Substitutions in a nanobody directed against ribosomal protein bS16

The binder covered a set of β-strands, their neighbouring loops and the start of a helix on small ribosomal subunit protein bS16 from Campylobacterales. All structures and outcomes described here were computed, and none was measured.

Target sequence, possibly one domain of the protein: MTVIRLTRMGRKKRPFYRLAVTDSRKRRDGGWIELIGHYNPMNEEKTLVVDNERLDYWLSTGAQMSDRVKKITGR

Starting nanobody (VHH, 117 residues): QWQLVESGGGLVQAGGSLRLSCTASGFTSPIYEMGWYRQTAGNEREWVAFIFIHGNTTYADSVKGRFTISRDNAKNTVYLQMNSLKPEDTAVYYCAALWIDGEDLSWGQGTPVTVSS

Residues were numbered sequentially along each chain, without an antibody scheme. In the starting model, binder E33 and Y37 hydrogen-bonded to target H38, while binder F50 and L105 packed against it. Framework W47 rested on target T47 and V49, CDR2 reached target D51 and the helix, and CDR3 lay across target F16 and R18.

The first design, E33T in CDR1, likely disfavored complex formation relative to the start. The glutamate had packed against target G37 and hydrogen-bonded to H38, whereas threonine only grazed H38 and was probably too short to keep the bond. New contacts from binder Y32 to target L35 and I36 did not compensate.

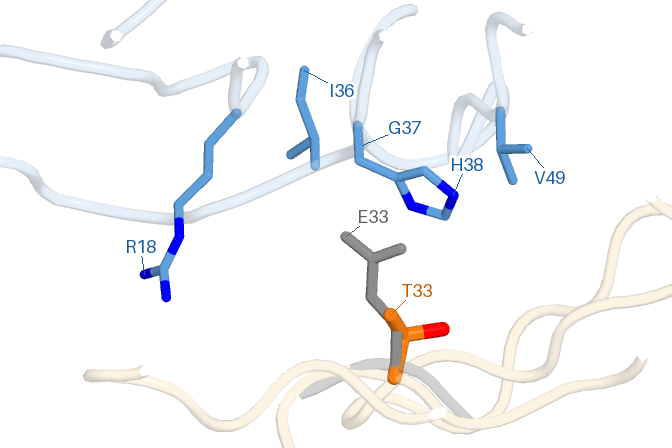
E33T near target G37 and H38, with the old side chain in gray, the new one in orange and target residues in blue. Dashes in these pictures mark polar contacts in a single prediction; the discussion ignores those that don't recur across predictions.

Compared with the start, the binder carrying F50T/F52K showed a large loss of predicted affinity. In CDR2, F50 had covered target H38 and V49, and F52 target V50 and D51. The variant could not be placed reliably, plausibly because polar side chains could not replace this aromatic packing.

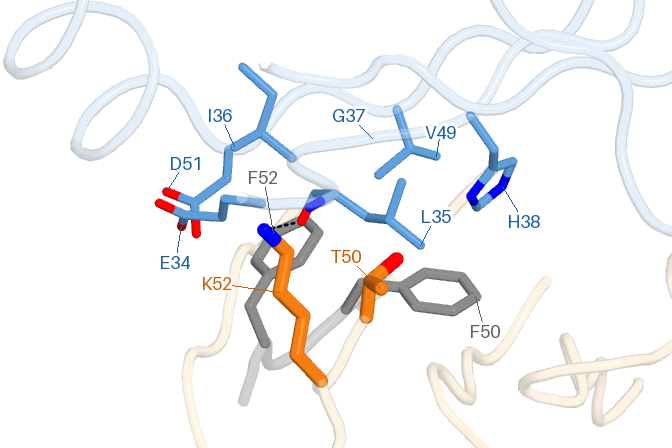
F50T/F52K with target H38, V49 and D51.

N56K/I100D was predicted to reduce affinity sharply, so the starting design was retained. Binder N56 had hydrogen-bonded to target D51, and binder I100 had packed against target W32 while its backbone bonded to R18. No dependable pose emerged to show which substitution was responsible.

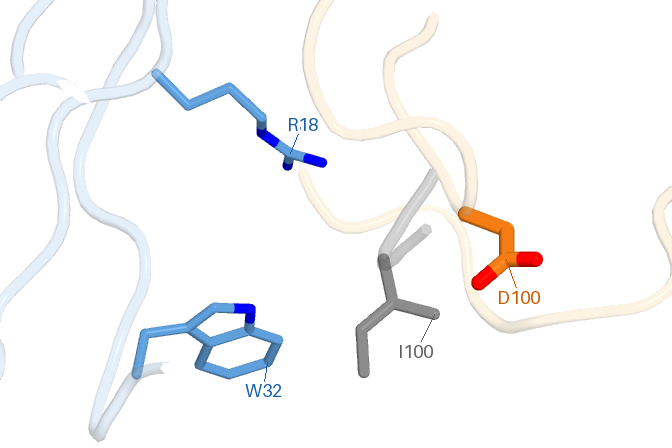
I100D laid onto the earlier design's pose, beside target R18 and W32.

For I100E/D104G in CDR3, the computed consequence was a gain in complex formation, making it the best design so far. E100 kept the packing against target W32 but lost the backbone bond to R18, and G104 only brushed target M9 and F16. Binder L98 exchanged target H38 for M9, and binder F52 gained target V49. Glycine may have let the loop settle differently, although neither substitution was tested alone.

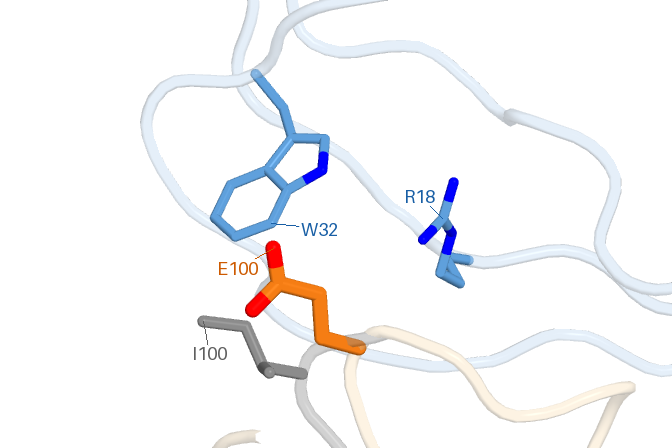
I100E with target R18 and W32.

The E33Y/E100A change was about neutral for modelled binding and was not kept. Like glutamate, Y33 hydrogen-bonded to target H38 and the G37 backbone, and it added a bond to the H38 backbone. A100 gave up the packing against target W32. Either both substitutions were tolerated or their effects cancelled.

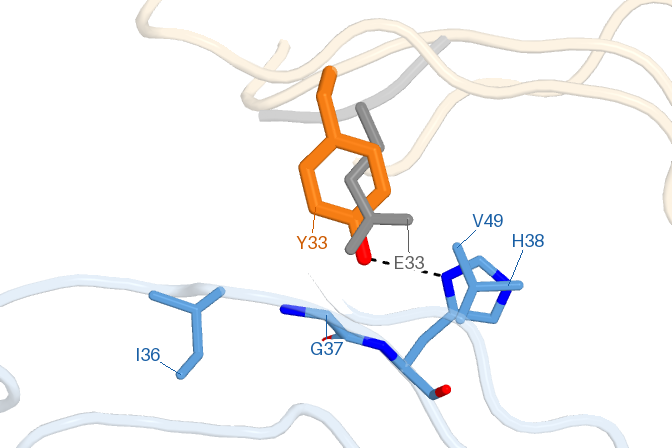
E33Y with target I36, G37 and H38.

The L98H/G102M variant was set against the best design so far, and its predicted binding was about the same. H98 kept the contact with target M9 and added a hydrogen bond to R18, while the M102 backbone paired with that of target G10. These extra bonds brought no evident benefit, and neither substitution was carried forward.

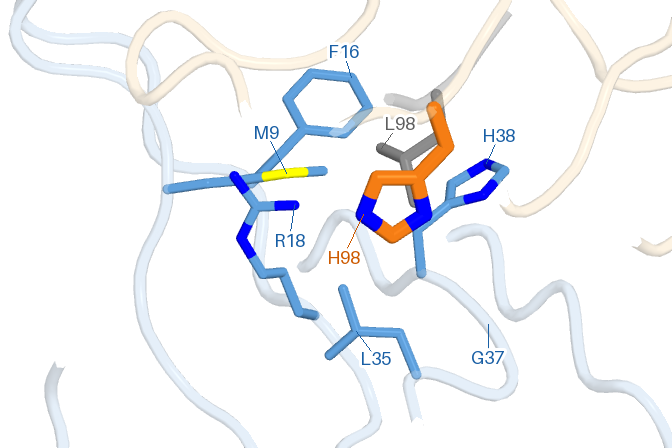
L98H with target M9, F16 and R18.

L105E likely disfavored complex formation to a large degree. The CDR3 leucine had packed against the rings of target F16 and H38, and with glutamate the model found no convincing arrangement. Burying a carboxylate strips away its water, a cost that this patch probably could not repay.

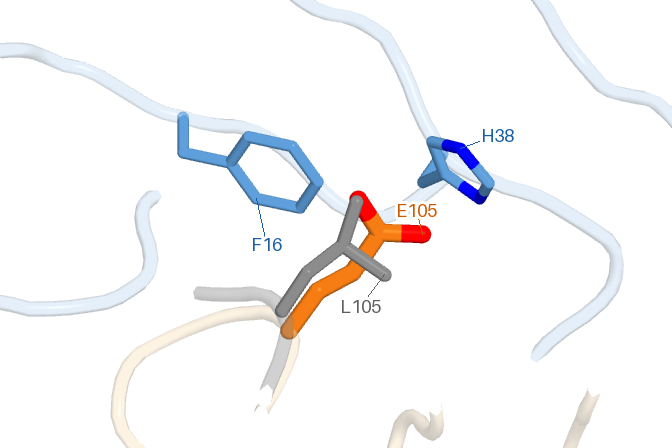
L105E laid onto the earlier design's pose, beside target F16 and H38.

Relative to the best design so far, the binder carrying N56K showed a steep drop in predicted affinity. Lysine formed a salt bridge with target E53 but lost the hydrogen bond to D51, suggesting that the short amide's fit mattered more than complementary charge. This substitution could also have accounted for the N56K/I100D result.

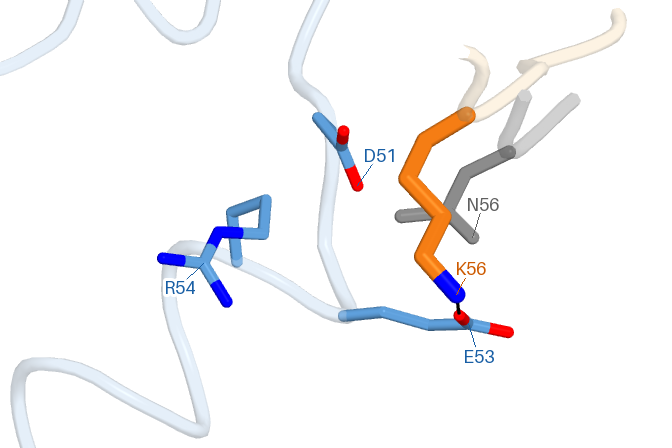
N56K with target D51, E53 and R54.

W99A/G104L was predicted to reduce affinity greatly. Neither position had been firmly engaged with the target, yet the pose shifted. Binder E44 lost target N43 and E44, and binder W47 lost target T47. An indirect effect through the shape of CDR3 was plausible, but local contacts did not explain it.

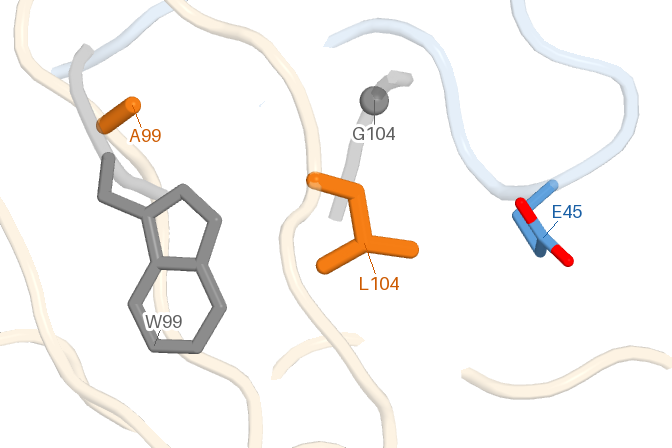
W99A/G104L with target E45, the old binder laid onto the new pose.

The computed effect of E33I/H54S on complex formation was a large loss. I33 still packed against target G37 but could not hydrogen-bond to H38, and binder Y37 lost its bond to that histidine too. S54 bonded to target D51 in place of E34, and binder E44 left its target loop. The damage around H38 recalled E33T, though the pairing prevented firm attribution.

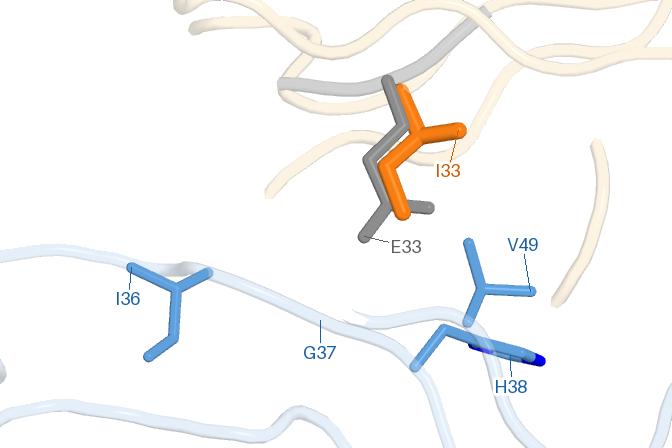
E33I with target I36, G37 and H38.

The T58Q/G104P change hurt modelled binding severely. Q58 gained a hydrogen bond to target N52 and P104 packed against target G10 and F16, where both original residues had made only glancing contacts. However, binder L105 came away from target H38, possibly because proline constrained the adjoining backbone.

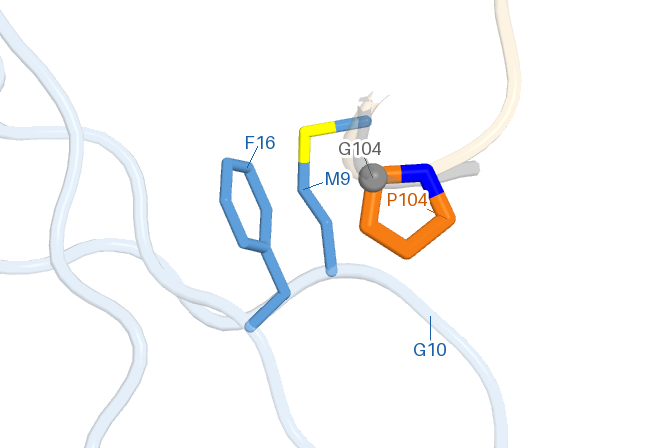
G104P with target M9, G10 and F16.

When F50Y/G104E was set against the best design so far, its predicted binding was far inferior. No trustworthy pose was obtained. The added hydroxyl may have crowded the site where F50 met target H38 and V49, or glutamate may have fitted poorly near target M9 and F16.

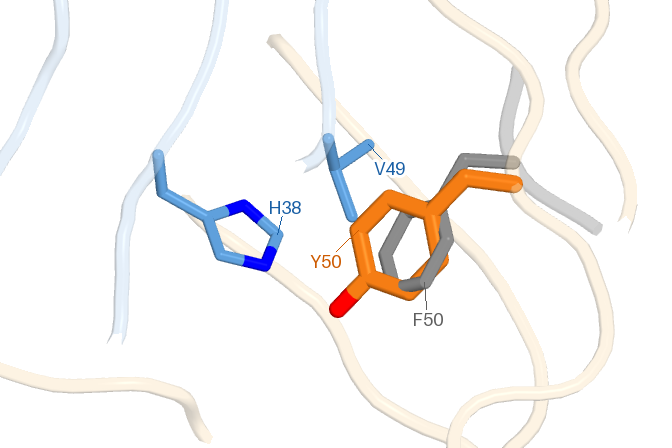
F50Y with target H38 and V49.

H54K/E103D likely favored complex formation, and it became the best design so far. Where E103 had merely skimmed target G10, D103 hydrogen-bonded to the target R11 backbone and formed a salt bridge with R14, a reasonable match to this basic loop. K54 packed against target E34, giving up the histidine's hydrogen bond there and its contact with R54. Binder F52 moved from target V49 and V50 to I36. Neither substitution could be credited separately.

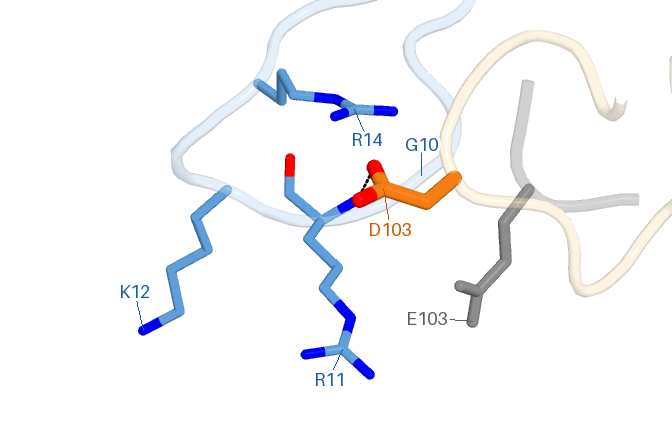
E103D with target G10, R11, K12 and R14.

In comparison with that design, the binder carrying F52Q/N56H showed a large loss of expected affinity. F52 had lain against target I36, G37 and D51, and N56 had hydrogen-bonded to D51. The complex could no longer be modelled with confidence, consistent with the earlier losses at these CDR2 positions.

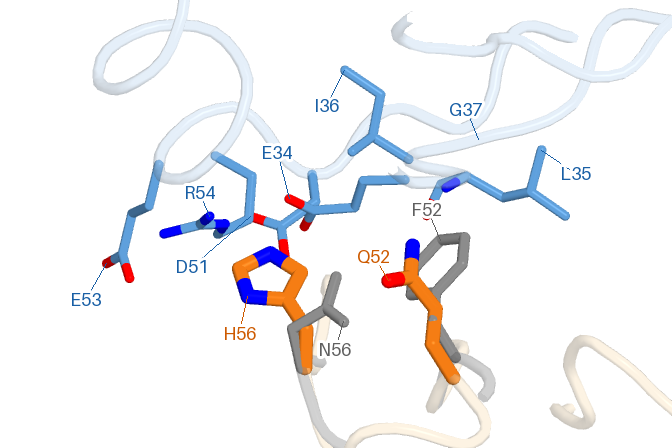
F52Q/N56H laid onto the earlier design's pose, near target I36, G37, D51 and R54.

K54N was predicted to enhance affinity and was carried forward. Asparagine traded packing against target E34 for a hydrogen bond to D51, while binder F52 returned to target V50 and binder N56 packed against D51 again. A neutral amide may have suited a position near target R54 better than a positive charge. Serine had also bonded to D51, in E33I/H54S, so that bond did not guarantee a gain.

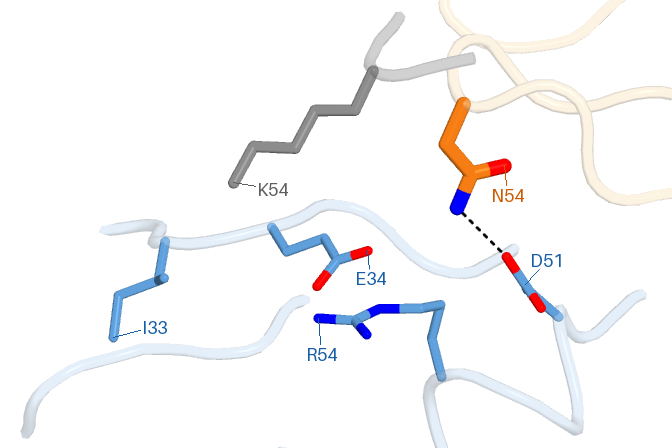
K54N with target E34, D51 and R54.

For D103Q/G104Y, the computed result was a large loss in complex formation. In the best design so far, D103 and G104 touched the target only lightly, whereas Q103 hydrogen-bonded to target G10 and R11, and Y104 packed against R11. Losses elsewhere may have outweighed these additions, as binder E100 gave up a salt bridge with target R18 and binder E44 its packing against target N43.

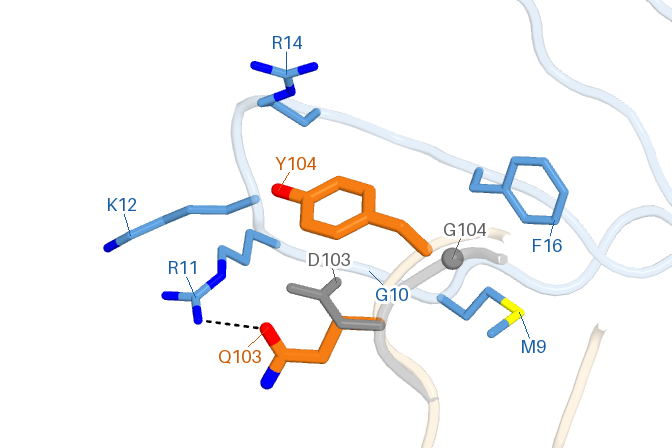
D103Q/G104Y with target G10, R11 and F16.

The E33Y/W99I change hurt predicted binding. Y33 again bonded to target G37 and H38, and I99, like tryptophan, scarcely reached target M9. Binder L98 lost target F16, however, and binder E100 lost its salt bridge with target R18. Because Y33 had earlier appeared in a neutral design, a role for W99 in supporting CDR3 seemed the likelier explanation.

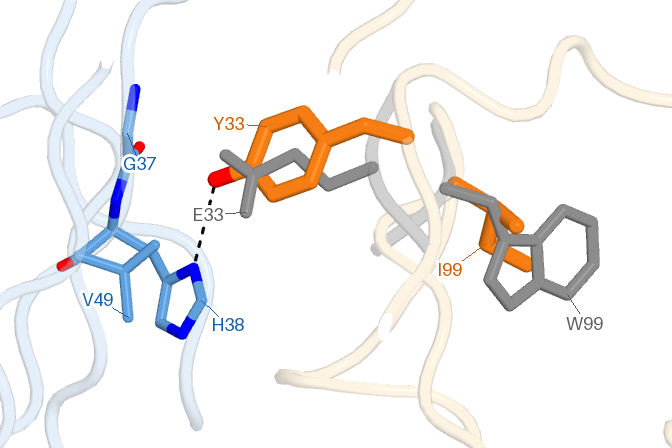
E33Y/W99I with target G37, H38 and V49.

Set against the best design so far, L98P was far inferior in modelled binding. Leucine had packed against target M9 and F16, while proline kept only a faint contact with M9, and binder L105 lost target H38. Proline has a compact ring and no backbone NH, so it probably both removed packing and distorted the base of CDR3.

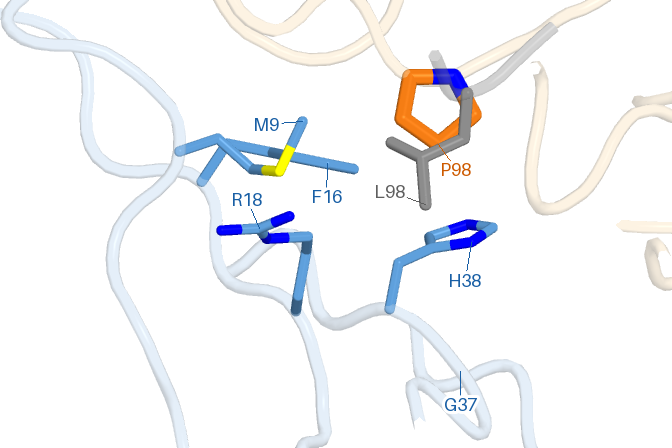
L98P with target M9, F16 and H38.

The best design overall was the one obtained with K54N. It differed from the start by H54N/I100E/E103D/D104G, had far better predicted binding, and formed a confidently modelled interface.

Final sequence: QWQLVESGGGLVQAGGSLRLSCTASGFTSPIYEMGWYRQTAGNEREWVAFIFINGNTTYADSVKGRFTISRDNAKNTVYLQMNSLKPEDTAVYYCAALWEDGDGLSWGQGTPVTVSS

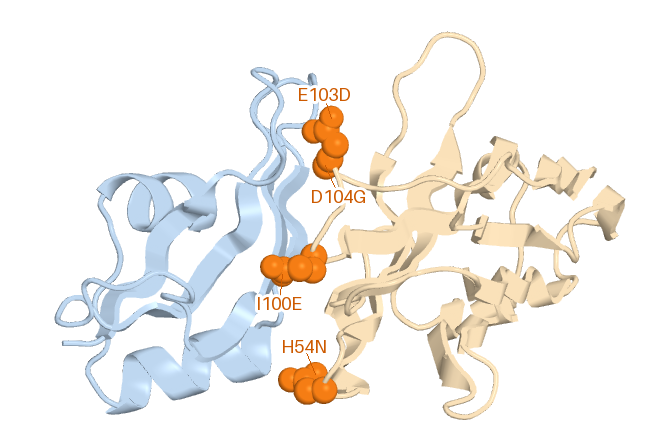
The whole final complex, with the target in pale blue, the binder in pale orange and side chains that differ from the start as orange spheres.

Taken together, the predictions favored a binder that enclosed target H38 and covered the nonpolar surface on either side. That meant a long hydrogen-bonding side chain at binder position 33 (glutamate, or possibly tyrosine), phenylalanines at 50 and 52 over target H38 and V49 to D51, and leucine at 105 against target F16 and H38. Binder position 98 was best served by a side chain able to pack against target M9, as leucine and histidine did. Framework Y37 and W47 also contributed contacts but were never varied.

At the edges, the predictions favored asparagines at binder positions 54 and 56, both bonded to target D51. Binder E100, which ended in a salt bridge with target R18, belonged to the preferred CDR3 along with D103 and G104, although none was tested in isolation. The substitutions to avoid were threonine at 33, lysine at 56, proline at 98 and glutamate at 105. On the evidence of paired changes only, replacing binder F50, F52, W99 or G104 was also disfavored, even where new contacts formed.